Biochemist: A glycine sits in a short loop between two helices, flanked by an arginine and a leucine. It marks our site on a helix-turn-helix protein from unclassified Dolichocephalovirinae.

The target sequence: MPRPIDQRVSDHVGAVVAETREKRGLSRAELARGMGISEVAMHHYEKGNRRITVDNLFTLASLLGKPVSHFYKGLEIEGPAALTPAPRAKVKTSA

The starting binder, a nanobody: QVQLQESGGGLVQPGGSLRLSCAASGTISGLAMAGWYRQAPGKERELVASIFPGGITVYAESVEGRFTISRDNVKNTLYLQMNSLKPEDTAMYYCRDGDSQSWGQGTQVTVSS

How do they meet?

Structural biologist: Every structure and binding outcome here is computed, not measured. Numbering runs sequentially along each chain, without an antibody scheme. In the binder's CDR3, R96 and G98 hydrogen-bond to the backbone of that glycine, target G25, while D99 forms a salt bridge with target R24. In CDR2, F52 rests against target L26, L31, G34 and L63. Framework residues Y37 and L47 meet target E30.

Biochemist: With that as the working design, what consequence do I to F at position 56 and Y to D at position 59 have?

Structural biologist: Predicted binding is about unchanged, so neither is kept. F56 leans on target L63 as isoleucine does, and D59 turns a glancing contact with target R33 into a backbone hydrogen bond. Binder S50 gains a hydrogen bond to target E30, while binder P53 loses target L64.

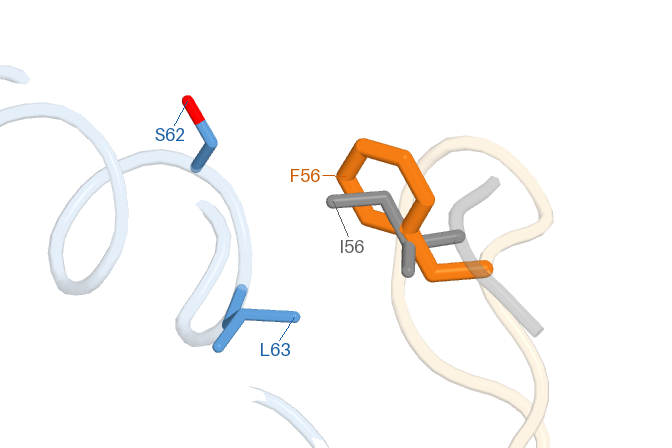
I to F at position 56 beside target S62 and L63, with the old side chain gray, the new one orange and target residues blue. Throughout, dashed lines are the polar contacts of just the one model drawn; the text follows the consensus of the predictions, so the two can differ.

Biochemist: What is the expected outcome of D to N at position 99?

Structural biologist: Probably diminished binding, with no reliable placement of the binder. Asparagine has nearly aspartate's shape but no charge, so losing the salt bridge to target R24 is the likely cause.

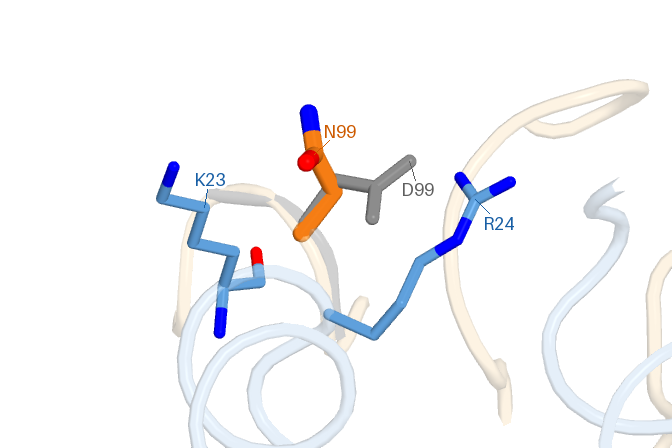
D to N at position 99, overlaid on the earlier pose, near target K23 and R24.

Biochemist: Would F to T at position 52 with Q to T at position 101 disrupt binding?

Structural biologist: Yes, predicted binding falls and the pose becomes uncertain. Threonine seems too small to cover the hydrophobic patch under binder F52, although Q101, which lies against target G25, changes too.

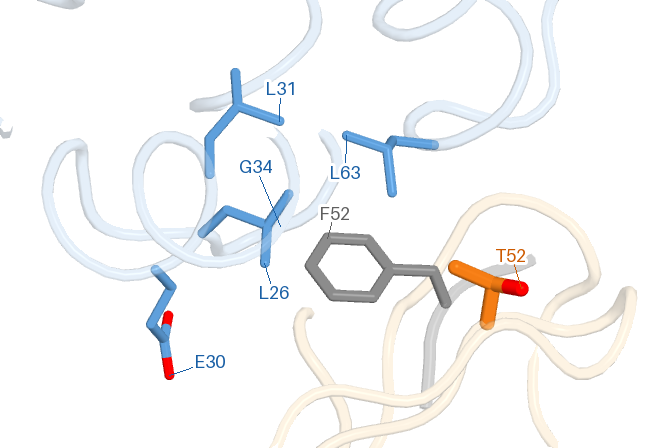
F to T at position 52, overlaid on the earlier pose, among target L26, L31, G34 and L63.

Biochemist: Would R to L at position 96 and G to D at position 98 hurt how the binder sticks?

Structural biologist: Yes, they're predicted to hurt, and no clear arrangement emerges. Both original residues hydrogen-bond to the backbone of target G25. A leucine side chain cannot do that, and aspartate may crowd the loop; either could be responsible.

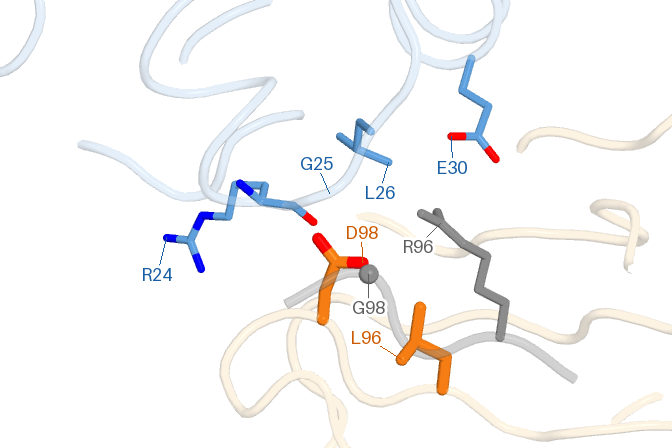
R to L at position 96 and G to D at position 98, near target R24, G25, L26 and E30.

Biochemist: How do M to R at position 33 and Y to R at position 59 alter the interaction?

Structural biologist: The modelled interaction is diminished, and its geometry is in doubt. Binder M33 lies against target L26, a greasy neighbour that may suit a charge poorly. Binder Y59 grazes target R33, which could repel another arginine.

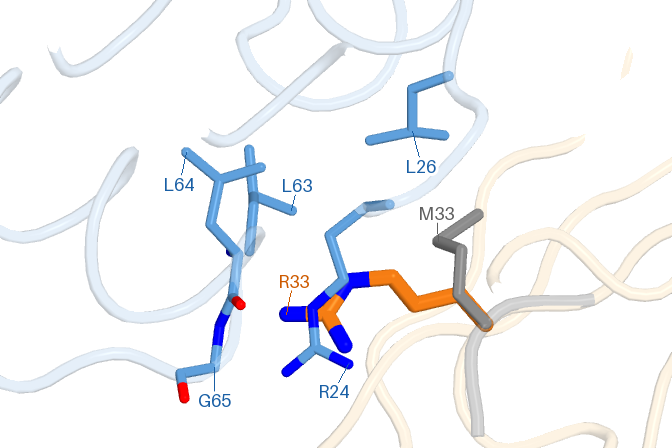
M to R at position 33, overlaid on the earlier pose, near target R24, L26 and L64.

Biochemist: Can you sum up the consequence of G to N at position 54?

Structural biologist: Greatly enhanced predicted binding, and this mutant becomes the working design. Glycine hardly reaches target S62, whereas asparagine hydrogen-bonds to it and nestles against both S62 and L63. A small polar side chain apparently fills unused space at this helix end. Binder S50 also gains a hydrogen bond to target E30.

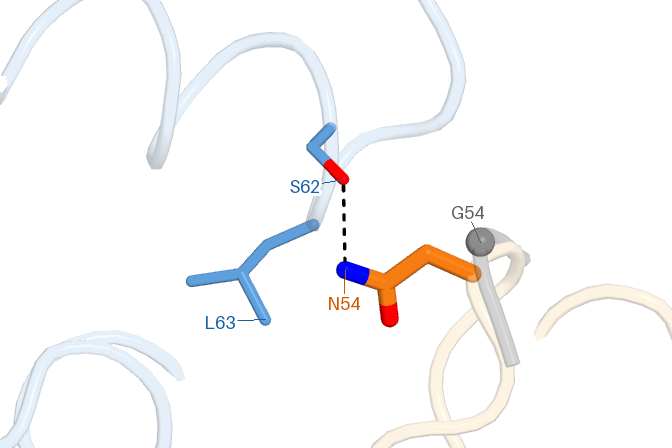
G to N at position 54 beside target S62 and L63.

Biochemist: What follows from A to E at position 32 with G to S at position 98?

Structural biologist: Computed binding becomes weaker. E32 turns a faint contact with target R24 into a salt bridge, but S98 touches target G25 without glycine's backbone hydrogen bond. Binder S50, R96 and D99 also lose contacts, so the new charge pair seems not to cover the cost.

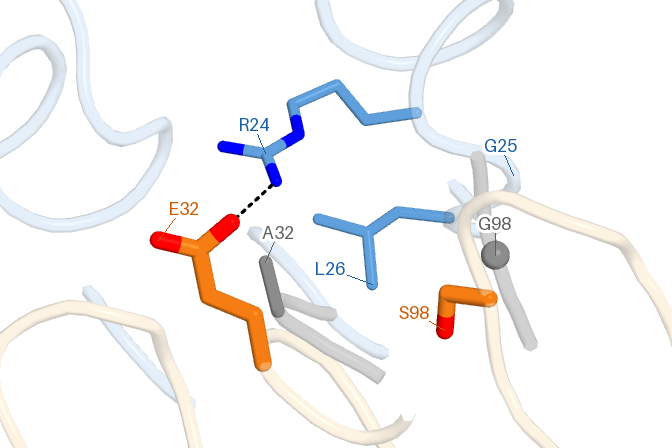
A to E at position 32 and G to S at position 98, near target R24, G25 and L26.

Biochemist: What should we expect from P to N at position 53?

Structural biologist: Probably much weaker binding, with no dependable pose. Proline sits against target L64 and G65, and a polar amide may be a poor fit for that largely nonpolar spot.

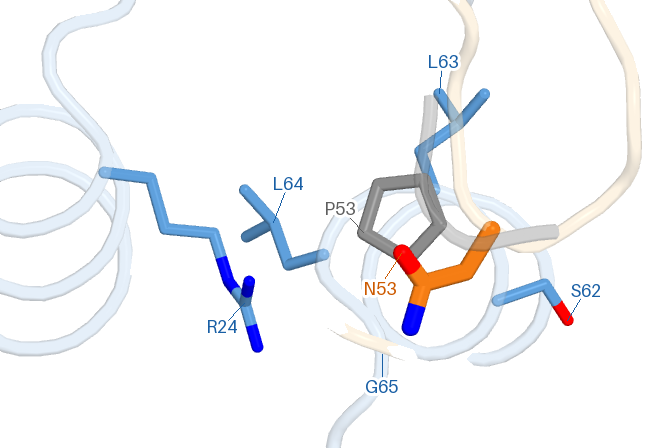
P to N at position 53 near target L63, L64 and G65.

Biochemist: Would Y to R at position 59 with G to D at position 98 disrupt binding?

Structural biologist: Yes, severely, in a prediction that leaves the binder's placement unresolved. In the working design, Y59 has a backbone hydrogen bond to target R33, and G98 has one to target G25. Both substitutions appear in earlier unfavorable pairs, but neither is isolated.

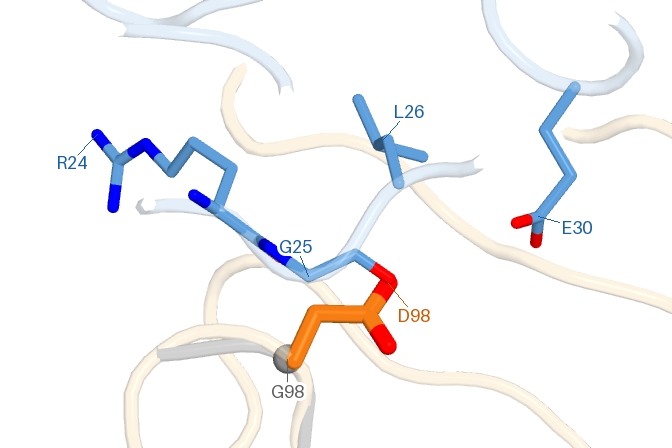
G to D at position 98, overlaid on the earlier pose, near target R24, G25 and L26.

Biochemist: Would P to L at position 53 and I to V at position 56 hurt?

Structural biologist: Yes, they're predicted to. V56 still meets target L63, but L53 loses target L64 and only brushes G65. CDR1 contacts rearrange around target R24, and binder L47 and S50 let go of target E30, suggesting that the larger leucine shifts the binder.

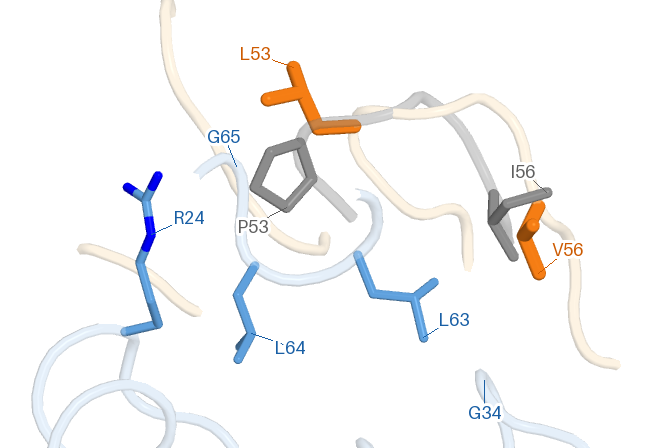
P to L at position 53 and I to V at position 56, near target L63, L64 and G65.

Biochemist: How do M to I at position 33 and Q to K at position 101 change the interaction?

Structural biologist: It is predicted to be enhanced, and both join the working design. I33 keeps methionine's contacts with target R24 and L26. K101, like glutamine, touches target G25 and hydrogen-bonds to the backbone of target E22. Binder R96 and D99 actually lose some packing, so the contacts don't explain the gain.

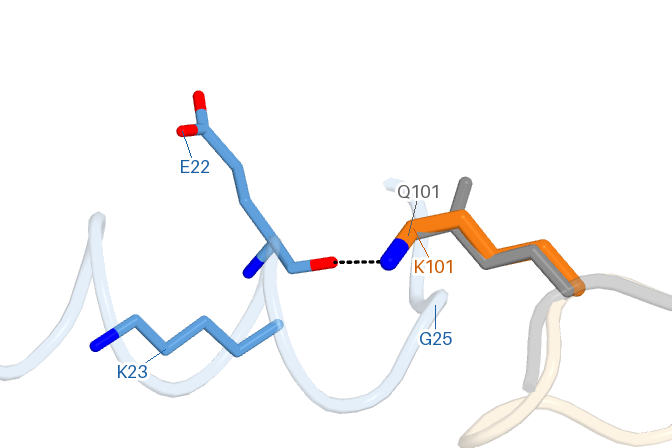
Q to K at position 101 beside target E22, K23 and G25.

Biochemist: In brief, what comes of N to D at position 54 with G to V at position 98?

Structural biologist: Sharply reduced predicted binding, without a trustworthy pose. Branched valine may obstruct the close backbone approach to target G25, while aspartate puts a charge where a neutral amide bonds to target S62. Their effects can't be separated here.

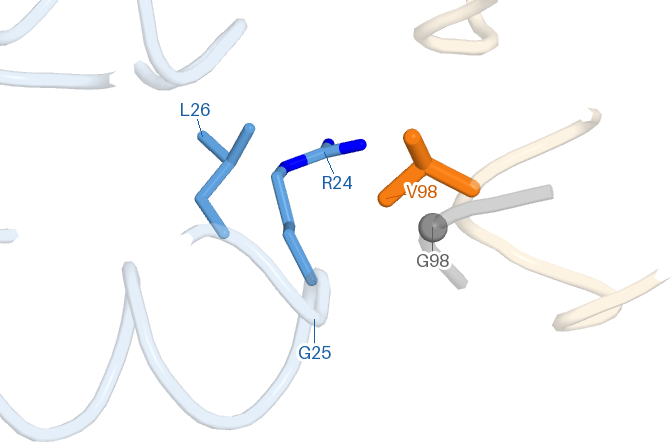
G to V at position 98 near target R24, G25 and L26.

Biochemist: What consequence does P to I at position 53 have alongside N to D at position 54?

Structural biologist: Modelled binding becomes weaker, which the contacts don't account for. I53 keeps target G65, adds R24 and L64, and bonds to the backbone of L63. D54 retains asparagine's contacts. Perhaps isoleucine is too bulky, or a partly buried charge is costly.

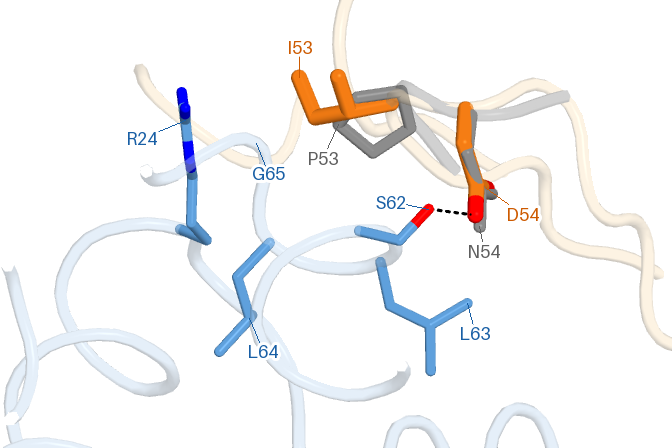
P to I at position 53 and N to D at position 54, near target R24 and S62 through G65.

Biochemist: What is the expected outcome of P to A at position 53?

Structural biologist: Probably improved binding, and alanine is carried forward. Proline's packing against target G65 gives way to a backbone-to-backbone hydrogen bond with target L63, and binder F52 gains contact with target E30. Unlike proline, alanine has a backbone NH to donate. So do asparagine, leucine and isoleucine, so its small size probably matters too.

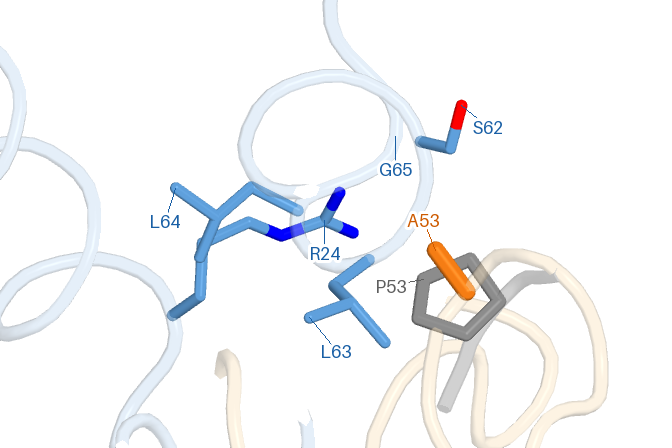
P to A at position 53 near target L63, L64 and G65.

Biochemist: Would G to Q at position 98 disrupt binding?

Structural biologist: Yes, the predicted loss is large. Glutamine lies against target G25 and L26 but gives up the backbone hydrogen bond, and binder L47, S50 and F52 all lose target E30. This single substitution supports the idea that the close approach leaves no room for a side chain.

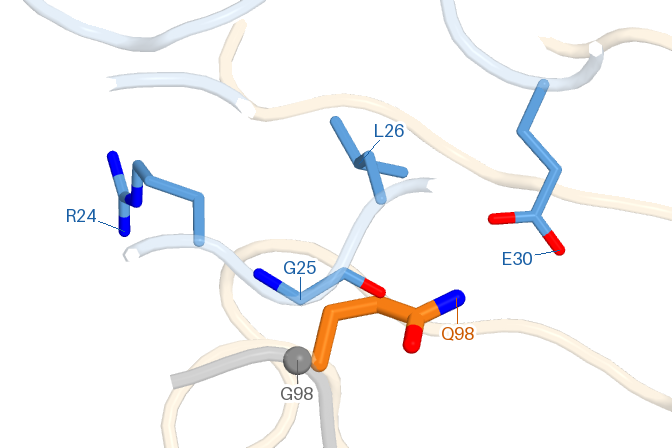
G to Q at position 98 near target G25, L26 and E30.

Biochemist: Would I to L at position 33 and F to R at position 52 hurt how it sticks?

Structural biologist: Yes, they're predicted to hurt badly, leaving no convincing pose. Binder I33 meets target R24, L26 and L64, and F52 spans the adjoining leucine-rich patch. Burying arginine there is the likelier problem, though leucine's different branching may contribute.

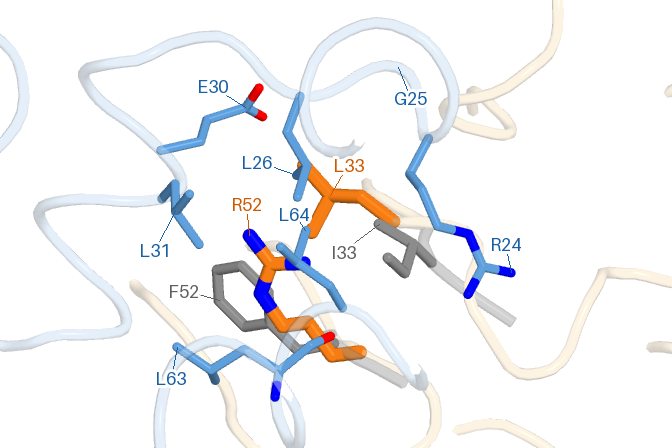
I to L at position 33 and F to R at position 52, overlaid on the earlier pose, among target L26, L31, L63 and L64.

Biochemist: How do I to T at position 28 and I to S at position 56 alter the interaction?

Structural biologist: The computed interaction is enhanced, and the working design takes both. Binder position 28 has no consistent target contact before or after, and S56 only skims target L63, where isoleucine packs against it. Both become more polar, but the contacts offer no explanation.

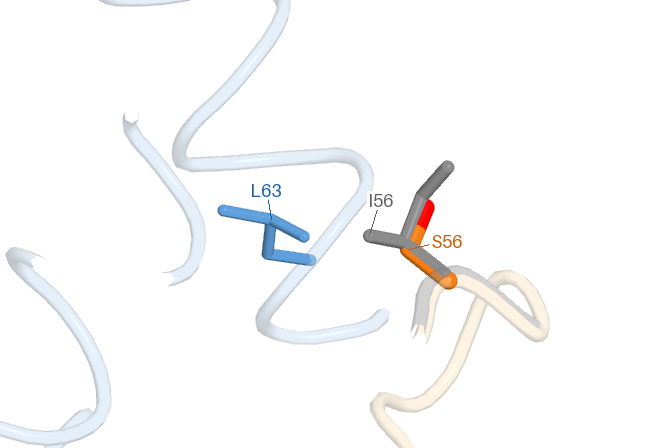
I to S at position 56 beside target L63.

Biochemist: How would you summarise I to M at position 33 with N to K at position 54?

Structural biologist: Much reduced predicted binding, with an uncertain pose. Methionine replaces isoleucine against target R24, L26 and L64, but earlier designs accommodate it. Suspicion therefore falls more on the long, charged lysine, where asparagine fits against target S62 and L63.

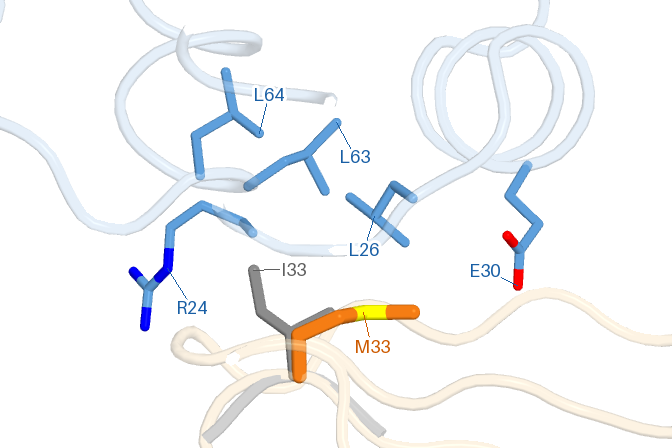
I to M at position 33, overlaid on the earlier pose, near target R24, L26 and L64.

Biochemist: What consequence does D to N at position 99 have in the present working design?

Structural biologist: Predicted binding becomes weaker. N99 hydrogen-bonds to target R24 in place of the salt bridge. The same substitution is unfavorable in the starting design, which suggests that the charge itself matters.

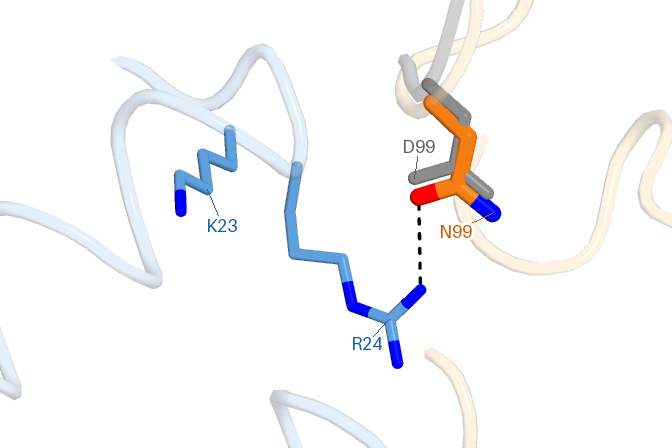
D to N at position 99 beside target K23 and R24.

Biochemist: Which design comes out best overall?

Structural biologist: The one combining I to T at position 28, M to I at position 33, P to A at position 53, G to N at position 54, I to S at position 56 and Q to K at position 101. It is predicted to bind far better than the start, with a confidently modelled interface.

Its sequence: QVQLQESGGGLVQPGGSLRLSCAASGTTSGLAIAGWYRQAPGKERELVASIFANGSTVYAESVEGRFTISRDNVKNTLYLQMNSLKPEDTAMYYCRDGDSKSWGQGTQVTVSS

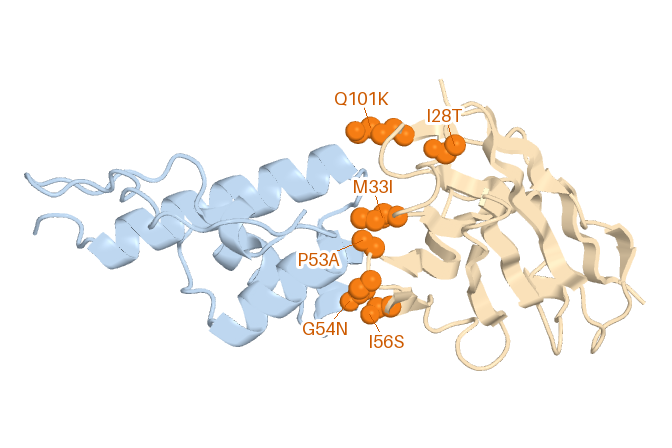
The whole final complex, with the target pale blue, the binder pale orange and side chains that differ from the start as orange spheres.

Biochemist: So what does this target want from a binder?

Structural biologist: The predictions favor hydrophobic cover for its leucines, from an aromatic F52 and an aliphatic I33. Beside these, they favor a small A53 bonding to the backbone of target L63, and a compact, neutral N54 against target S62 and L63.

At the target's G25 loop, they favor glycine at binder position 98, supported by R96, and a negative charge at binder position 99 facing target R24. Binder Y37 and S50 supply hydroxyls to target E30, L47 and V58 pack against target E30 and R33 respectively, and K101 reaches the backbone of target E22.

They disfavor a side chain at binder position 98, larger residues at 53 and a neutral amide at 99. Less certainly, since those substitutions come in pairs, they disfavor charge at 33 or 54 and losing the ring at 52. Extra contacts alone don't ensure better predicted binding, especially when they cost a backbone hydrogen bond.